Client: My target is a VapC family toxin from a type II toxin-antitoxin system of Alphaproteobacteria, and my binder is a nanobody.

Target: MIVVDTSVWIDFIRAGGRASIEPFAELSEQLLLHDFVVGELALGNFRDRRSAFRKLAGVFPAPTASTRIVRELIETQRLHSTGIGYVDVHLLASTLLVEGGRLWTRDKRLGVVAGRLGIRAEIE

Starting nanobody: QVQLQESGGGLVQAGGSLRLSCAASGSDSNVLKETWYRQAPGKQREWVATMVLGVGPLYASSVEGRFTLSRDNAKNTVYLQMNSLKPEDTAVYYCNLLEGAGNYWGQGTQVTVSS

Modelled complex:
Amino acid sequence: MIVVDTSVWIDFIRAGGRASIEPFAELSEQLLLHDFVVGELALGNFRDRRSAFRKLAGVFPAPTASTRIVRELIETQRLHSTGIGYVDVHLLASTLLVEGGRLWTRDKRLGVVAGRLGIRAEIE
Amino acid sequence: QVQLQESGGGLVQAGGSLRLSCAASGSDSNVLKETWYRQAPGKQREWVATMVLGVGPLYASSVEGRFTLSRDNAKNTVYLQMNSLKPEDTAVYYCNLLEGAGNYWGQGTQVTVSS
């Protein structure tokens, strides 16, 4: 199962079905959508918002981690010095809660942290 | 290097109990996730239980209510308490540990539940 970061979703929406979404179509039943990613996308400025959110409606939800798990992750993994945001940490924590979970991101900082935790999806 | 040693397996009658241990050596206590799997002869490996950062645990539906996952941080050891054992619980049980980028496996411990 693959938790998909906001950066990947933005690229997919802006590409409108180009090559950057080919792995998405092939992996569609493995993808998980995090509620906080939905929130970040909702703040975005997209040309066709209705079409974008229609595509999201069919994606299975990722579990939302408790704030206790998120704070433990920050402290034990020393994430306070990595430059990633609070939503990014929620994505990492949710990925850990998923059996065989991997995080798909195109954000460089989050990708480095996910790699350090051994949960980065090896997708393009 | 992290090395995992499972123990506590054995032969037990149906309805009985066992406690499996997974002791980690070479770990610096930066464990993200501990998972138990099991594999019966001729079957695929099956997920049993998971603990994330000492929080959870999560269980497979086939064992929920009967199995309990716990951790002793002082001993760097994870326990799987298995109660009300059934013949279908017969398998080799494997401990898996995610620590940093490292994904480590024990060699397994045999659990045999006789009817």

How does it sit, numbering each chain sequentially?

Consultant: All structures and binding outcomes here are computational estimates, with nothing measured. The nanobody covers a mostly helical patch. In CDR1, N30 hydrogen-bonds to target Q77, L32 rests against target Q77 and L117, and K33 hydrogen-bonds to the target backbone at L96 and V98. In CDR2, V52 meets target L96 and L97, L53 meets target E72 and L73, and V55 meets target I69. Framework Y37 and W47 lie against target E99, with Y37 also hydrogen-bonding to it. In CDR3, A101 makes a backbone-to-backbone hydrogen bond with target R116.

Client: With that as the reference, what about N30H+V55L+G56K? N30 and V55 touch target Q77 and I69, while G56 has no steady partner.

Consultant: It gives a large predicted gain and becomes the reference. H30 lies against target T76 and has a backbone hydrogen bond with Q77. L55 reaches target R68 and E72, and K56 covers target I69 and L97. Y37 stops packing against target E99, and L53 leaves target E72. The longer CDR2 side chains probably bury more surface, though no swap can be credited alone.

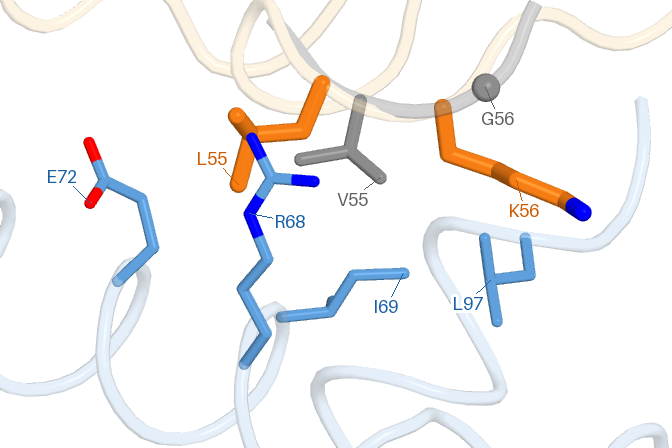
V55L+G56K near target R68, I69, E72 and L97, with old side chains gray, new ones orange and target residues blue. Dashes in these pictures mark polar contacts in a single prediction; the text counts only contacts that most of the models share.

Client: What does L55Q do, where leucine lies against target R68 and E72?

Consultant: This mutant is predicted to bind much more weakly. Q55 hydrogen-bonds to target R68 and touches I69, but binder K56 loses target I69 and L97. A new polar bond apparently cannot repay the lost nonpolar packing.

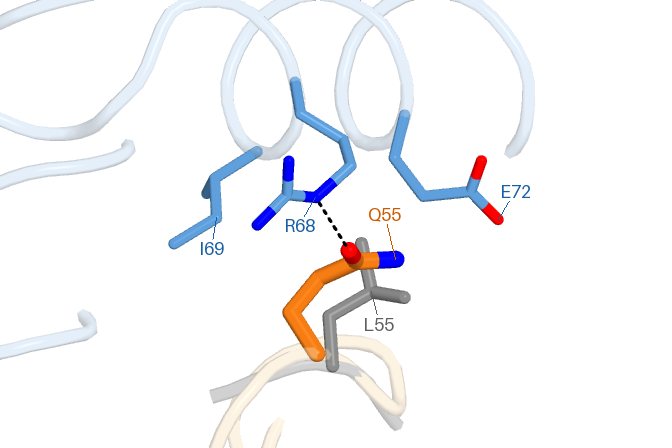
L55Q beside target R68, I69 and E72.

Client: And H30N+L32I+V52L? H30 contacts target T76 and Q77, L32 target Q77, L96 and L117, and V52 target L96 and L97.

Consultant: A large predicted loss. I32 and L52 keep the same partners, and N30 bonds to target Q77 without touching T76. However, K33 loses its packing against target L96 and its bond to V98, and K56 leaves target I69. Even conservative changes of shape may displace neighbors.

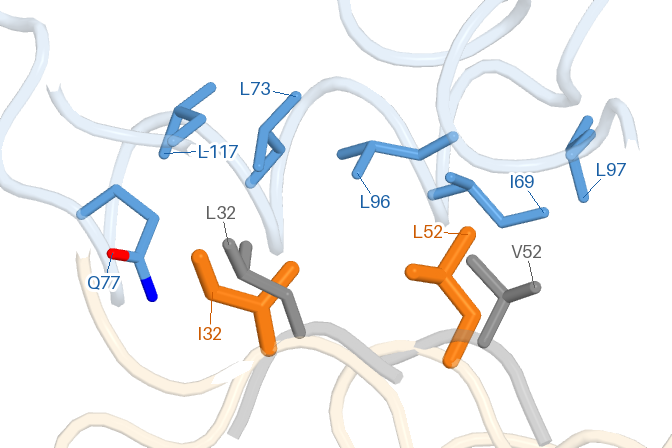
L32I+V52L among target I69, L73, Q77, L96, L97 and L117.

Client: How about T50Y+L55Y? T50 grazes target E99, and L55 meets target R68 and E72.

Consultant: Predicted binding is much weaker, and the nanobody has no reliable placement. Either ring could crowd the interface, but there are no contacts to confirm that.

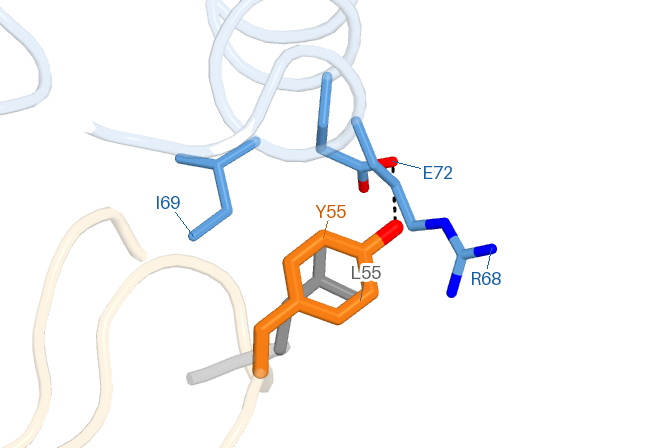
L55Y near target R68, I69 and E72.

Client: Binder L98 only brushes target L96, L117 and I119. What happens with L98G?

Consultant: That swap alone causes a large predicted loss and leaves the pose uncertain. Glycine removes the side chain and frees the backbone, so leucine may support CDR3 or shield this nonpolar patch. Light contact does not make a residue dispensable.

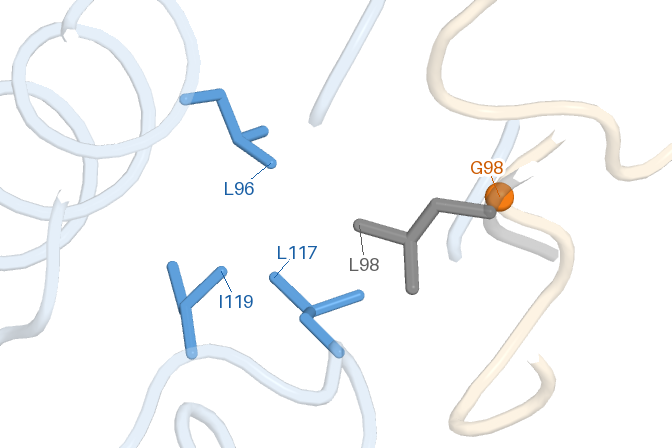
L98G with target L96, L117 and I119.

Client: What of K33H+V52W+G100Y? K33 bonds to the target backbone at L96 and V98, V52 covers target L96 and L97, and binder G100 skims target R116, L117 and G118.

Consultant: The predicted loss is large, with no dependable pose. Histidine probably lacks lysine's reach to the backbone carbonyls, and the large aromatic rings may not fit.

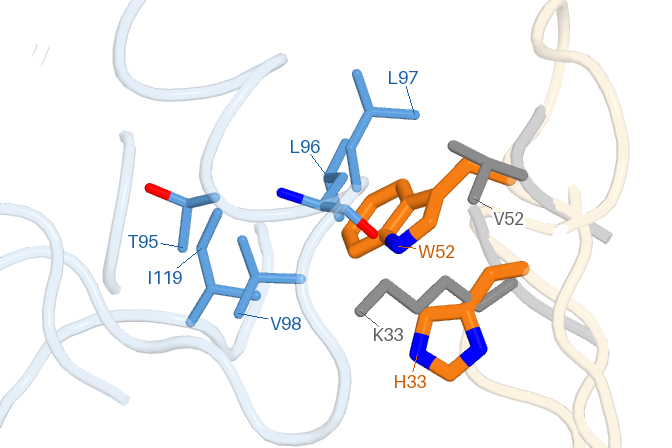
V52W+K33H overlaid on the reference pose, with target T95, L96, L97, V98 and I119.

Client: And L53Y+L58E+G100S? L53 touches target L73, L58 touches target L97, and binder G100 lies lightly along target R116 to G118.

Consultant: It is predicted to bind far more weakly, and its placement is unclear. Putting a charged glutamate against a target leucine is one plausible cost, though the other swaps could contribute.

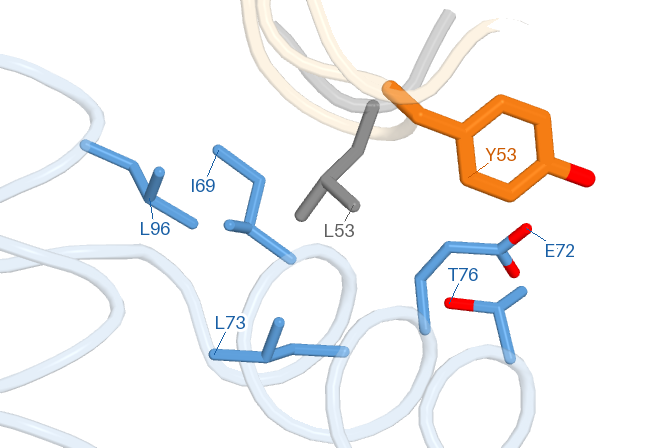
L53Y overlaid on the reference pose, with target I69, E72, L73, T76 and L96.

Client: What about A101P, where alanine shares a backbone hydrogen bond with target R116?

Consultant: This mutant is predicted to bind more tightly and becomes the reference. Proline has no amide hydrogen to donate, and the bond disappears, leaving faint contact with target G115 through G118. The contacts don't explain the gain; perhaps proline stiffens CDR3 in a useful shape.

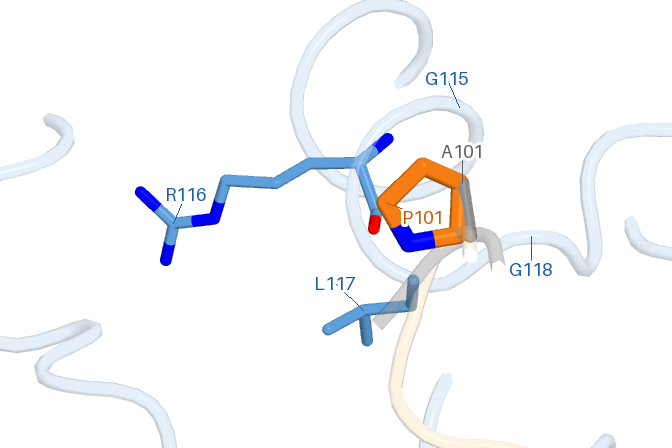
A101P beside target G115, R116, L117 and G118.

Client: Neither G54 nor P57 steadily touches the target. How does G54K+P57L fare?

Consultant: It brings a predicted gain, so both swaps join the reference. Neither new residue finds a steady partner, and H30 stops touching target T76. Replacing glycine and proline changes backbone preferences, so an effect on CDR2 shape is possible, but the contacts offer no explanation.

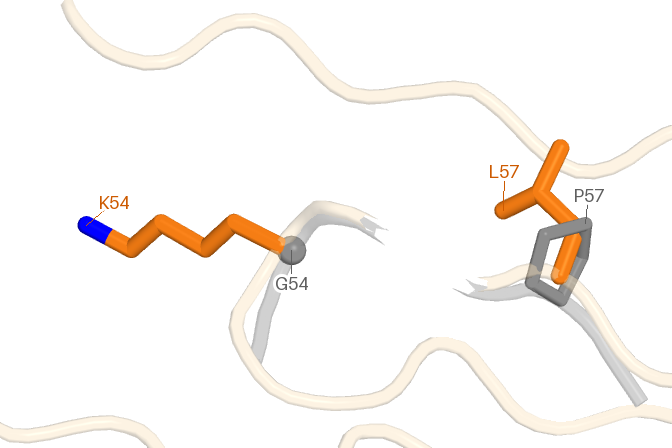
G54K+P57L, with no target residue close enough to draw.

Client: What about H30Y+V52Y+L55K? H30 bonds with target Q77, V52 covers target L96 and L97, and L55 meets target R68 and E72.

Consultant: Expected binding falls sharply, and no trustworthy pose emerges. Tyrosine may be too large for valine's space, and K55 could be repelled by target R68 despite the nearby E72.

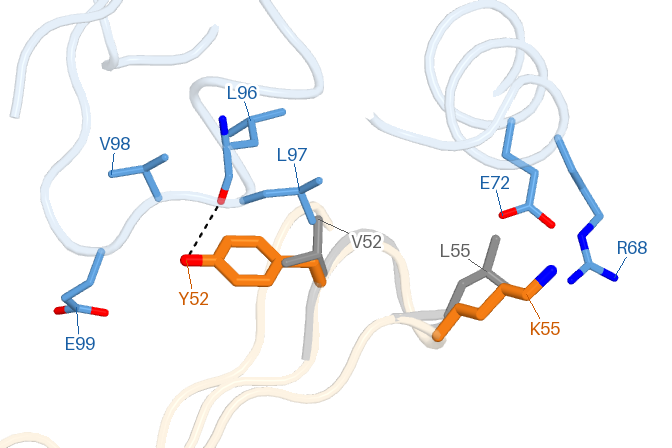
V52Y+L55K with target R68, E72, L96, L97, V98 and E99.

Client: And V52L+L98A+G100Q? V52 sits on target L96 and L97, while binder L98 and G100 graze the region around target L117.

Consultant: That is a predicted loss. L52 keeps its partners, A98 loses contact, and Q100 lies against target R116 and bonds to its backbone. Meanwhile, K33 loses its bonds to the target backbone, and Y37 its bond to target E99. Both mutants containing V52L disturb K33, which suggests crowding without isolating the cause.

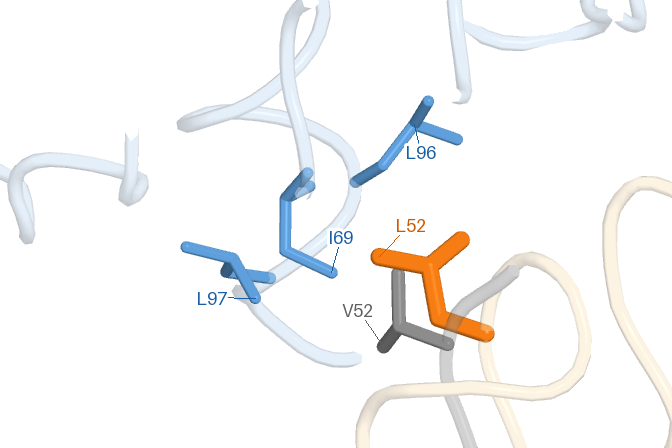
V52L near target I69, L96 and L97.

Client: How about K33S+L53V+L98I? K33 bonds to target L96 and V98, L53 meets target L73, and L98 brushes target L96 and L117 to I119.

Consultant: Much weaker binding is predicted, with the placement unresolved. Serine is probably too short to replace lysine's bonds, and valine may fall short of target L73.

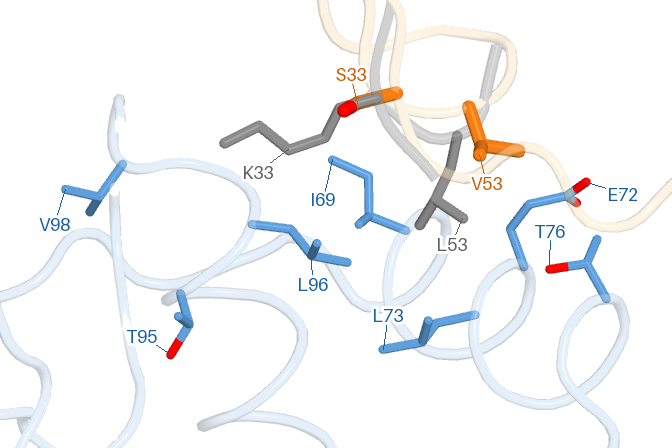
K33S+L53V overlaid on the reference pose, with target I69, E72, L73, T76, T95, L96 and V98.

Client: What does L53Y+L98Y+G100L do? L53 rests on target L73, and the other two lightly touch the region around target L117.

Consultant: It produces a large predicted loss and no credible pose. Every swap adds bulk, so overfilling is a reasonable guess.

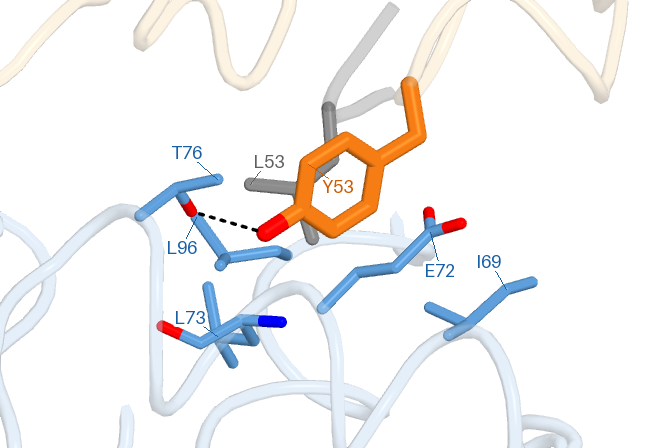
L53Y among target I69, E72, L73, T76 and L96.

Client: And H30N+P101A+G102N? H30 has its backbone bond with target Q77, P101 skims target G115 to G118, and G102 has no steady partner.

Consultant: Predicted binding is essentially unchanged, so the reference stays. N30 keeps the bond with target Q77, A101 regains the one with target R116, and N102 finds no partner. Histidine seems unnecessary here. Since proline helped on its own, the other swaps may offset its removal.

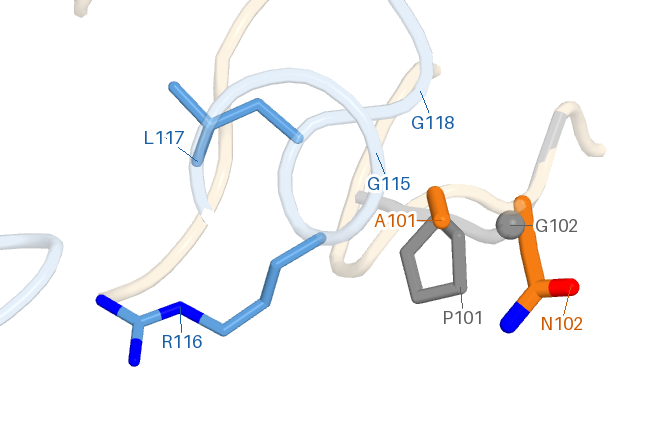
P101A+G102N beside target G115, R116, L117 and G118.

Client: What about L32R+L58T? L32 nestles against target Q77, L96 and L117, and L58 against target L97.

Consultant: The mutant is predicted to bind much more weakly and cannot be placed with confidence. Arginine would bring charge between target leucines, and threonine offers less nonpolar surface. Either could be responsible.

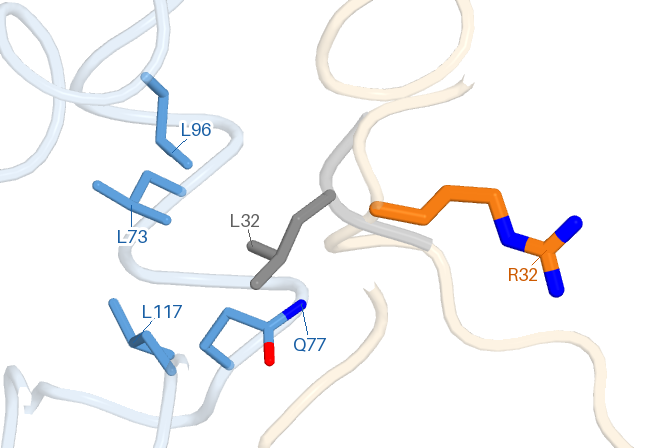
L32R overlaid on the reference pose, with target L73, Q77, L96 and L117.

Client: How does K33R+V52P fare? K33 bonds to the target backbone at L96 and V98, and V52 covers target L96 and L97.

Consultant: There is a large predicted loss, without a settled pose. Keeping the positive charge is not enough in this pair. Arginine's broader tip may fit poorly, or proline may distort CDR2.

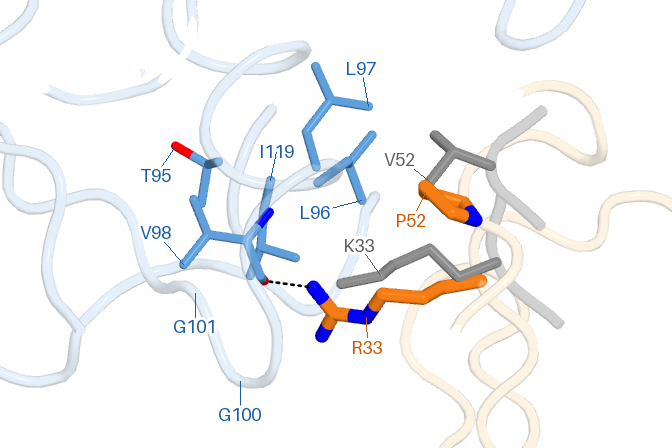
K33R+V52P near target T95, L96, L97, V98, G100, G101 and I119.

Client: And S29G+K56Y+P101A? S29 has no steady contact, K56 lies across target I69 and L97, and P101 grazes target G115 to G118.

Consultant: Predicted binding drops steeply. G29 stays out of contact, and A101 regains its bond with target R116. Y56 bonds to target R68 and touches I69, but leaves L97. As with L55Q, a new bond to target R68 accompanies lost coverage of L97, so that coverage may matter more, although K56Y is not isolated.

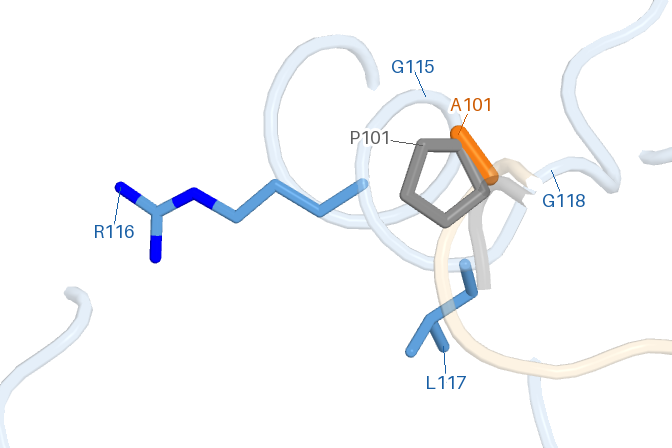
P101A with target G115, R116, L117 and G118.

Client: Which design comes out best overall?

Consultant: The one carrying N30H+G54K+V55L+G56K+P57L+A101P. It has a confidently modelled interface and is predicted to bind much more tightly than the start.

Its sequence: QVQLQESGGGLVQAGGSLRLSCAASGSDSHVLKETWYRQAPGKQREWVATMVLKLKLLYASSVEGRFTLSRDNAKNTVYLQMNSLKPEDTAVYYCNLLEGPGNYWGQGTQVTVSS

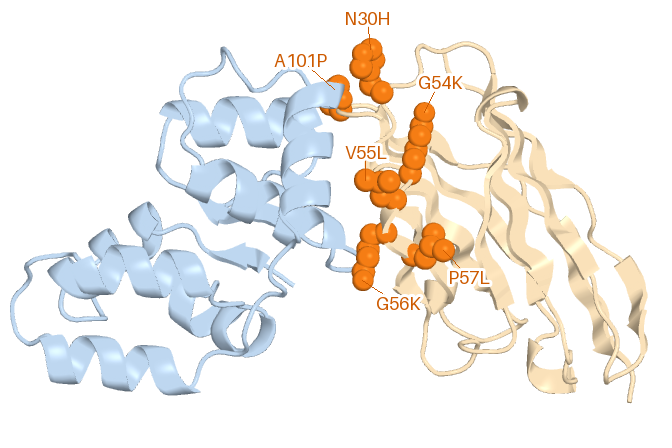
The whole final complex, with the target pale blue, the binder pale orange and side chains that differ from the start as orange spheres.

Client: So what does this target want from a binder?

Consultant: The predictions favor closely fitted aliphatic side chains over its exposed leucines: binder L32 on target L96 and L117, a compact V52 on target L96 and L97, L53 on target L73, and L58 on target L97. They favor leucine at binder position 55 against target R68 and E72, and lysine's long chain at 56 across target I69 and L97. Polar anchoring comes from K33 reaching the target backbone, position 30 bonding with target Q77, and Y37 bonding to target E99, which binder W47 also contacts.

In CDR3, the predictions favor keeping L98 and, less firmly, proline at 101. In CDR2, K54 and L57 help as a pair without steady contact. The predictions disfavor glycine at 98 and trading nonpolar coverage for a hydrogen bond to target R68. Aromatic bulk at binder positions 52, 53 or 55, charge at 32 or 58, and replacing K33 or G100 also look best avoided, though those warnings rest on combined swaps.